Refining a minibinder against L-threonylcarbamoyladenylate synthase

The target is L-threonylcarbamoyladenylate synthase from the Parcubacteria group, possibly just one domain of it, and the binder is a 92-residue miniprotein.

Target sequence: MERIKISKNNFGGSVSRAVEVLVSGGVVVVPTDTVYGLAADVGNEKAVQKVFEIKGRSEDKKLPVFVSSFEMLGQSPALTTEPSSDRESERVLYFLRKVLPGKITCVLRAKGGRTIAVRMPNYDLVLKIIEKFGRPITGTSANVAGKPEHTKIDELIAEFKNLKVKPDLILDAGDLSPSKPSTVLDCTIWPPKILREGAVSKKELKKLIFGDILK

Starting design: MSKKERKKARAKIYLKIFLKKLREKLEKEREKILAENPNLSEEEKKEVDEELKDKYQFYKGYVLMFNAFVIDDVDDDEEADRLVERFMKHML

Here is the predicted structure of the unmutated complex.
């Protein structure tokens, strides 16, 4: 289990190393604007399986996905146009631009009647990793299922030291600002519904959506 | 009537007023489209109507969110009325 302590002097090298691990089908612990996350190539079945093994979680549960841009969001298991029109998809995207990037996970309708939980973290290191990697990554919290999420790096390392299946790389940004996990919105329905009030309160969310009107 | 019940009644009034104005705006938009495109097929007219239906649902969702996220937190009816007026000017 490799560990890189992030500094301003090794930012680019850390991005490149994380991308190398992702390309190789490895799992990277990444800092975010909420809690530490487990990142793997969404399109690599063995890498995704390793994330489930680390968490001790059933593979039939879908993992949240991180994207770096709205272009990448549109190219992944994207906003469905079935049965909706392209214009309805544009209006949902308009809403998403008010709440992303940030500490919000949006559950979107995907092709084939599926759903996908998507987040665009507001954290430069992880956005640059995704951008350079060029594909979506998993964005589930870096903890064993049923255990607390981590913002304190020493607690994270202590939990993962004892696992049989470990992440390949830890990007150690130290202790993150205290935070709840992301707020979750169900965007498969209109208007969206709050499924979990997390790092973004209802009050903060109204400022994101209606800020110009509230002045 | 409880505070919660008064706010629900107020929100229904705001929704009714907004949706009336929205329907009027979209009907004018439909009339303009048909006037500018007099030779539309029945299938093309159907597509116009579906597009306007999608637009209606989109704006209805916004007023429902505004009521739930903004107006529900406002106890003073005069303040709520002012906020709704600003919302309508912004959206319509």
């Amino acid at each position: 289990m490799e560990r890189i302590k992030i500094s301003k002097n090794n930012f680019g090298g850390s991005v490149s190393r994380a991308v190398e691990v992702l390309v190789s089908g490895g799992v990277v612990v990444v800092p975010t604007d909420t809690v530490y996350g487990l990142a793997a190539d969404v399109g690599n079945e063995k890498a995704v399986q390793k994330v489930f093994e680390i968490k001790g979680r059933s593979e039939d549960k879908k993992l949240p996905v991180f994207v770096s841009s709205f272009e990448m969001l549109g190219q992944s298991p994207a906003l469905t146009t079935e049965p909706s029109s392209d214009r309805e998809s544009e209006r949902v995207l308009y809403f998403l631009r008010k709440v992303l990037p940030g500490k919000i996970t949006c559950v979107l309708r995907a092709k084939g009647g599926r759903t996908i939980a998507v987040r665009m973290p507001n954290y430069d290191l992880v956005l640059k990793i995704i951008e350079k990697f060029g594909r979506p990554i998993t964005g589930t919290s870096a903890n064993v299922a049923g255990k607390p999420e981590h913002t304190k790096i020493d607690e994270l390392i202590a939990e993962f030291k004892n696992l049989k299946v470990k992440p390949d790389l830890i990007l150690d940004a130290g202790d993150l600002s205290p935070s709840k996990p992301s707020t979750v919105l169900d965007c498969t329905i209109w208007p969206p519904k709050i499924l979990r009030e997390g790092a973004v309160s209802k009050k903060e969310l109204k400022k994101l959506i209606f800020g110009d009107i509230l002045k | 009537m409880s505070k919660k019940e008064r706010k629900k009644a107020r929100a229904k009034i705001y929704l009714k007023i907004f949706l009336k104005k929205l329907r009027e705006k979209l009907e004018k938009e439909r009339e303009k489209i048909l006037a500018e495109n007099p030779n539309l097929s029945e299938e093309e007219k159907k597509e116009v109507d579906e597009e306007l239906k999608d637009k209606y649902q989109f704006y209805k969702g916004y007023v429902l969110m505004f009521n739930a996220f903004v107006i529900d937190d406002v106890d003073d009816d005069e303040e709520a009325d002012r906020l709704v007026e600003r919302f309508m000017k912004h959206m319509l």

Every structure and outcome here is computed, and nothing has been measured in a laboratory.

The starting design lays its second helix across target helices and a loop containing W190, P191 and P192. Binder F58, Y62, M65, F66, F69 and V70 form a largely hydrophobic stripe, running from target Y94 and W190 to K206 and F210. At either end are salt bridges, from binder E51 to target R87 and from binder D73 to target K206. The binder's third helix adds R86, F87 and H90 around target I213. Each mutant is built on the best design so far and compared with it.

1. G61Y adds a large ring in the second helix, where glycine only grazes target W190 and P191. The predicted grip of this mutant on the target loosens. The tyrosine reaches target R91 and W190, but binder F58 loses its backbone hydrogen bond to W190, binder Y62 leaves that tryptophan, and binder E51 stops packing against target R87. The added bulk probably displaces its neighbours.

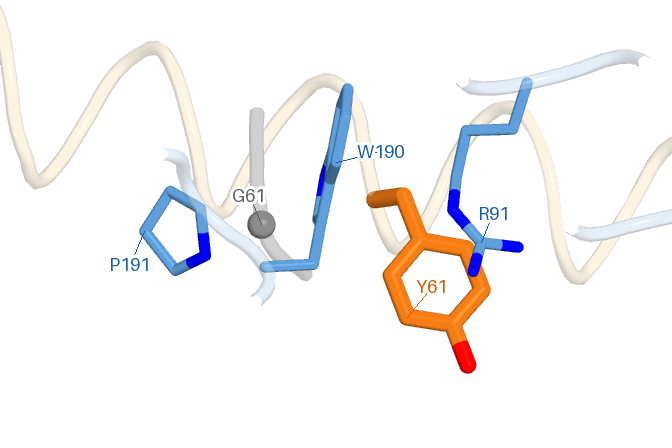
G61Y beside target R91, W190 and P191, with the old residue gray, the new one orange and the target's residues blue. In every panel, a dashed line is a polar contact in that particular model; the text counts only contacts that most of the models share.

2. M65Y/F69Q alters the hydrophobic stripe. M65 nestles among target F95, W190, P191, P192 and F210, while F69 lies against target I194, K202, L205, K206, I209 and F210. The prediction for the pair is a large setback. Y65 gains target I209 but loses F95 and W190, and Q69 hardly engages the target. A rigid ring may fit poorly at 65, and a polar amide may suit the greasy patch at 69 badly, but the effects cannot be separated.

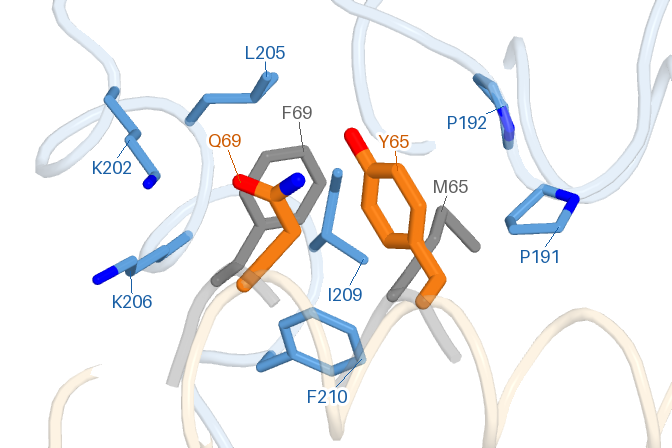
M65Y/F69Q with target P191, P192, K202, K206, I209 and F210.

3. Y62F removes the hydroxyl from a ring resting on target Y94, W190 and F210. In silico, affinity is on par with the best design so far. Phenylalanine keeps the same partners, suggesting that the hydroxyl contributes little. Elsewhere, binder D54 gains a salt bridge to target R91, and binder R86 no longer lies against target I213. The substitution is not kept.

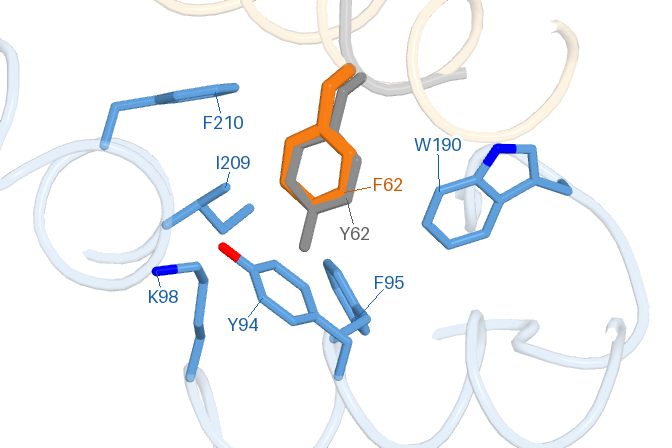
Y62F among target Y94, W190 and F210.

4. M65Y/H90Y again replaces the methionine by the target loop, along with a third-helix histidine touching target I213. The modelled grip weakens. Y90 still meets I213, and Y65 hydrogen-bonds to the backbone of target P192 but gives up W190. Binder F69 also loses target F210. The new hydrogen bonding may not repay the disturbed packing, though neither substitution can be blamed alone.

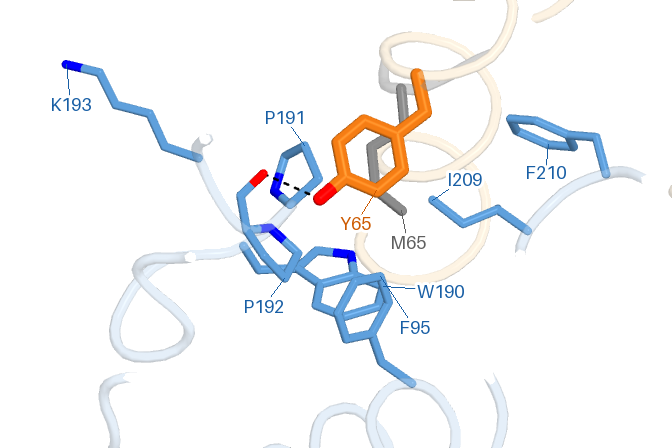
M65Y with target F95, W190, P191, P192, I209 and F210.

5. D73L/F87M removes the aspartate paired with target K206 and a third-helix ring lying on target F210 and I213. The computed result is a major setback. The mutant cannot be placed reliably on the target, so its contacts are unknown. Losing the charge pair, the aromatic packing or both could be responsible.

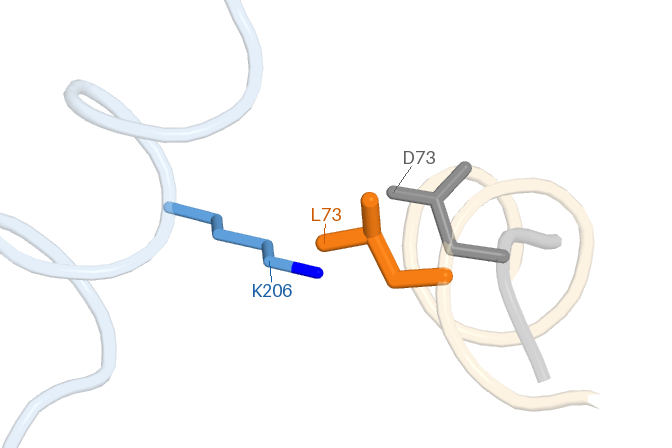
D73L near target K206, with the mutant laid onto the earlier design's pose.

6. G61V puts a branched side chain on the glycine that skims target W190 and P191. Predicted affinity falls far below that of the best design so far. No dependable bound arrangement emerges. Together with G61Y, this suggests that the helix passes too close to the target loop to accept a bulky side chain here.

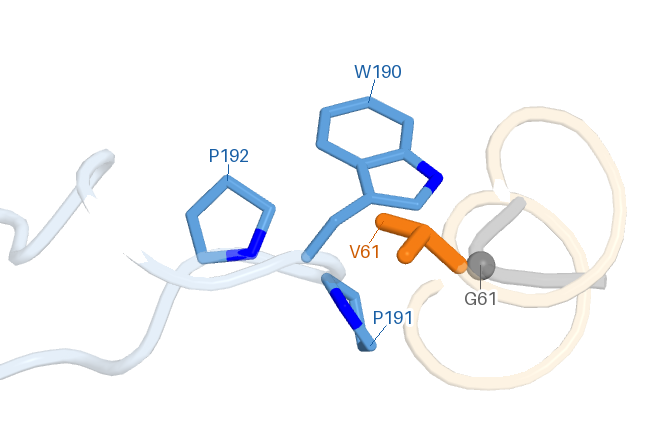
G61V overlaid on the earlier design's pose, beside target W190, P191 and P192.

7. F66L shrinks a second-helix residue that contacts target F210 and I213. The predicted hold on the target loosens sharply. Leucine retains only F210. Binder G61, L64 and A68 gain contacts with the target loop, while binder F58 loses both its packing and its hydrogen bond with W190. The larger ring may therefore help set how the whole helix sits.

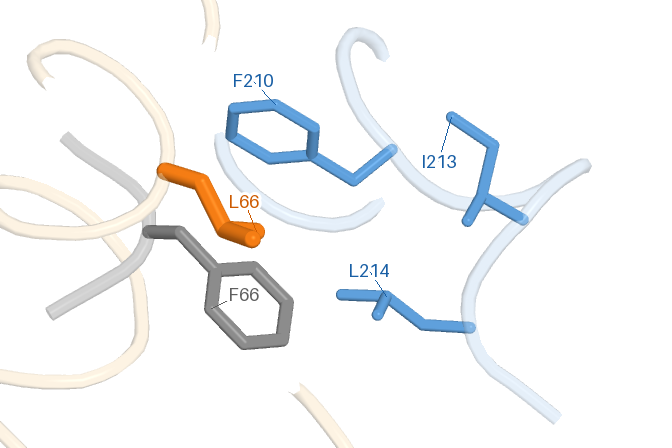
F66L facing target F210, I213 and L214.

8. R86K exchanges a third-helix arginine that leans on target I213 and hydrogen-bonds to its backbone. The prediction amounts to a neutral change. Lysine bonds to the backbone of target K215 instead, so either long, positive side chain seems able to find a partner near the end of the target chain. The starting design remains the best design so far.

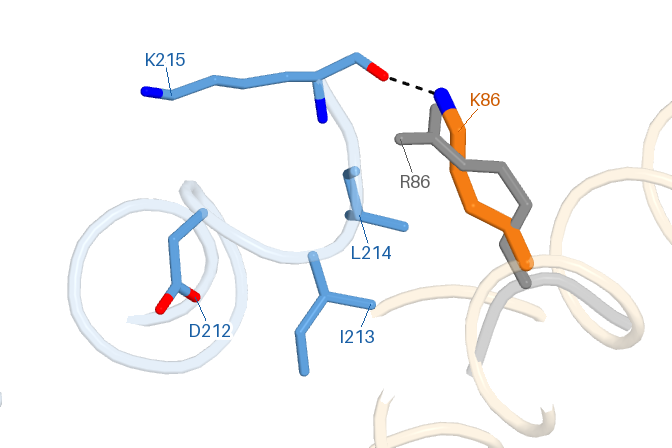
R86K alongside target D212, I213, L214 and K215.

9. L64E/F69L changes a leucine resting on target P191 and the phenylalanine that spans the patch from target I194 to F210. In silico, affinity improves, and both substitutions are carried forward. E64 only brushes P191, while L69 keeps target K202, K206 and F210 but loses I194, L205 and I209. These reduced contacts do not explain the gain. Glutamate may suit a partly exposed position, but neither substitution is tested alone.

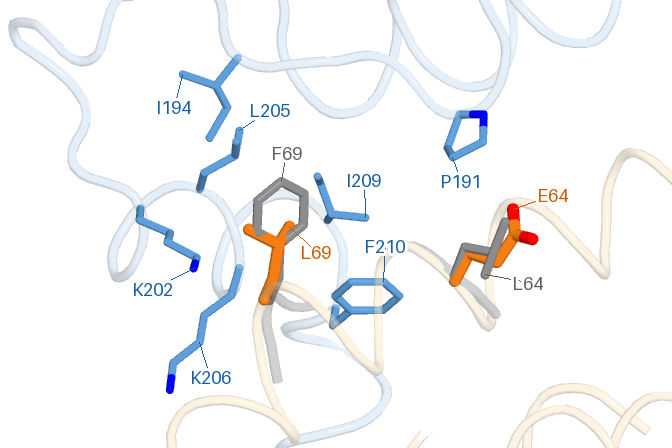
L64E/F69L with target P191, I194, K202, K206 and F210.

10. M65I introduces a branch near the backbone where methionine reaches target F95, W190, P191, P192 and F210. The computed grip slackens greatly. Isoleucine retains only P191 and F210, and binder Y62 loses target Y94. Its short, beta-branched shape probably cannot follow methionine into this pocket, although both are hydrophobic.

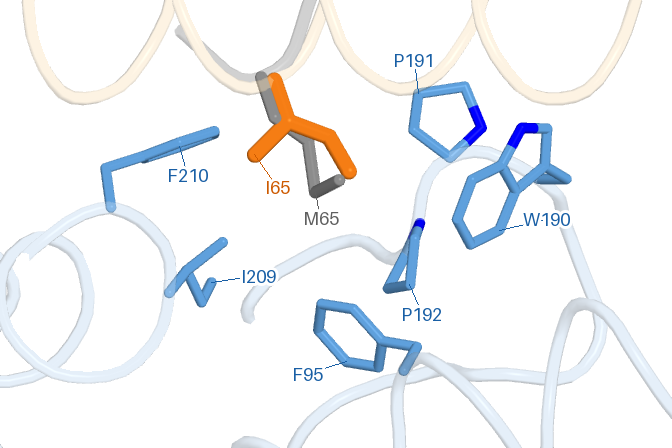
M65I among target F95, W190, P191, P192 and F210.

11. M65L/L69F puts leucine in that same pocket and restores phenylalanine where L69 touches target K202, K206 and F210. Overall, the change is predicted to be neutral, and it is not kept. L65 reaches target F95, W190, P192, I209 and F210, and F69 meets target P192, I194, L205 and I209. Backbone hydrogen bonding to target W190 shifts from binder Q57 and F58 to G61. Gains and losses across the interface appear to balance.

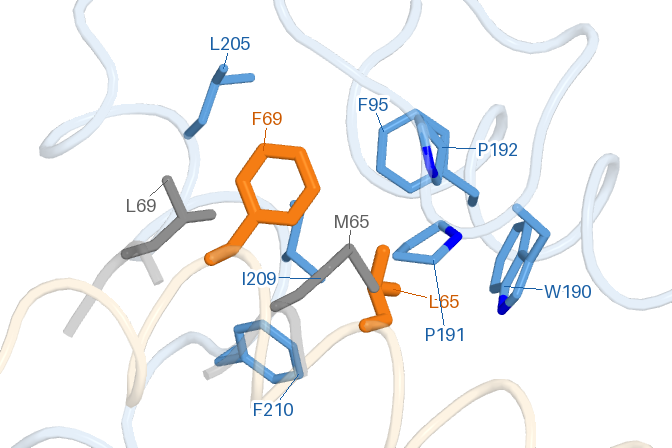
M65L/L69F with target F95, W190, P192, L205, I209 and F210.

12. Y62F/M65L pairs the same methionine replacement with a change to Y62, which now touches target Y94, K98, W190, I209 and F210. Modelled affinity roughly matches the best design so far, which stays in place. F62 keeps all those partners, while L65 contacts only target P191 and F210. Isoleucine had the same partners and fared much worse, so these contacts alone do not explain why leucine is tolerated.

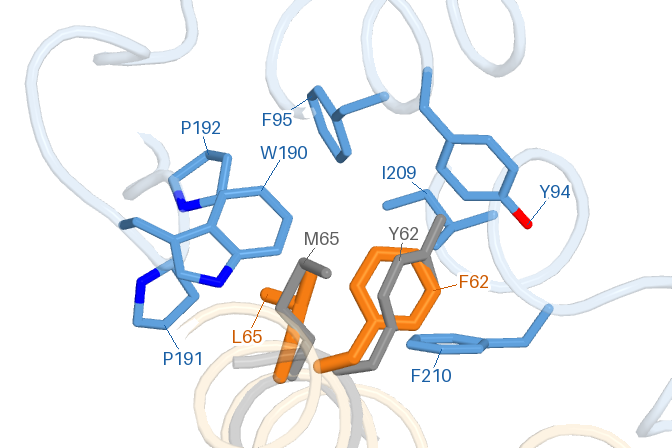
Y62F/M65L beside target Y94, W190, P191, I209 and F210.

13. Y62M replaces that ring, set against target Y94, K98, W190, I209 and F210, with a flexible, sulfur-containing chain. The predicted grip tightens, and Y62M is carried forward. Methionine keeps just the aromatic partners Y94, W190 and F210. With no new partner to account for the gain, a plausible reason is a better fit, since methionine can bend between rings and its sulfur interacts well with them.

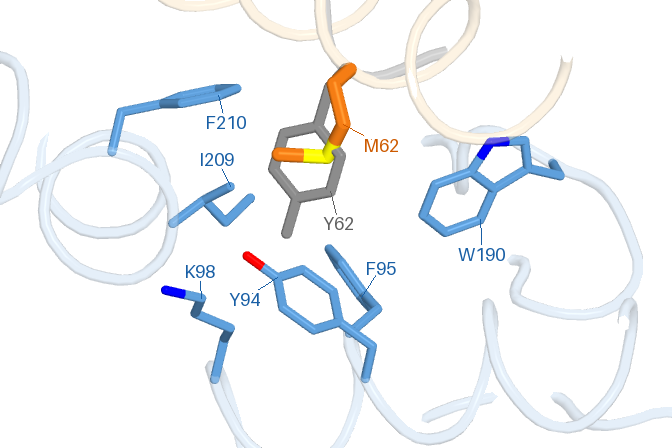
Y62M among target Y94, K98, W190, I209 and F210.

14. M65L now comes alone, replacing the methionine that contacts target F95, W190, P191, P192 and F210. The computed verdict is a neutral change, so M65 stays. Leucine holds on to F95, P191 and F210. It branches farther from the backbone than isoleucine and is smaller than tyrosine, which may be why the pocket accepts it.

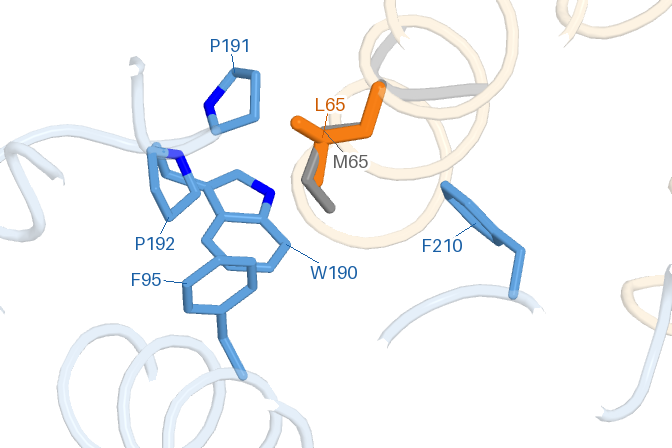
M65L with target F95, W190, P191, P192 and F210.

15. E47K reverses a charge early in the second helix, where glutamate makes only glancing contact with target R87. In silico, affinity is level with the best design so far. Lysine finds no lasting partner on the target, suggesting that this position lies outside the working interface. It is not kept.

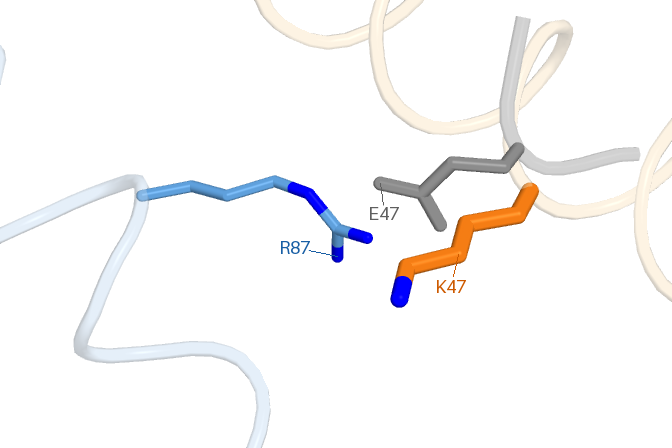
E47K near target R87.

The best design overall is Y62M/L64E/F69L. It is predicted to bind far better than the starting design, with a confidently modelled interface.

Final design: MSKKERKKARAKIYLKIFLKKLREKLEKEREKILAENPNLSEEEKKEVDEELKDKYQFYKGMVEMFNALVIDDVDDDEEADRLVERFMKHML

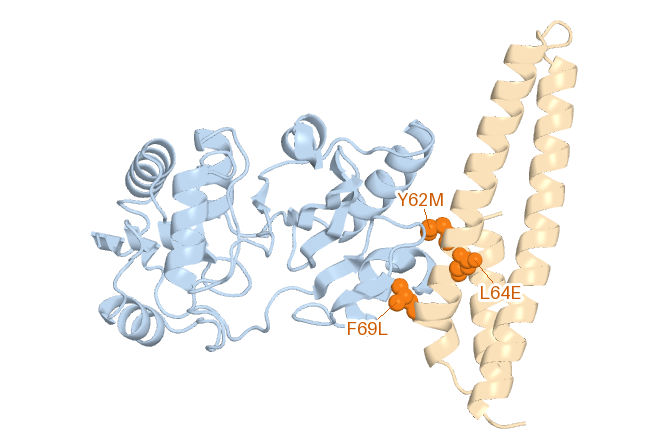
The whole final complex, with the target pale blue, the binder pale orange and the side chains that differ from the start as orange spheres.

For this target, the predictions favor a helix whose hydrophobic face covers target Y94, F95, the W190 loop and F210. Binder F58, M62, M65 and F66 form the centre of that face. At 62, methionine does better than tyrosine, while phenylalanine brings no gain. Position 65 takes methionine or leucine, and 66 strongly prefers phenylalanine to leucine. Position 69 accepts leucine or phenylalanine, and the favored combination pairs L69 with glutamate at 64.

Around this centre, the final model has backbone hydrogen bonds from binder Q57 and F58 to target W190, and salt bridges from binder D54 and D73 to target R91 and K206, respectively. Binder F87 covers target F210 and I213, and binder position 86 can be arginine or lysine. The predictions argue against adding bulk at G61, placing isoleucine at 65 or replacing D73 and F87 together. Tyrosine at 65 and glutamine at 69 also look unfavorable, although each was tried only alongside another substitution.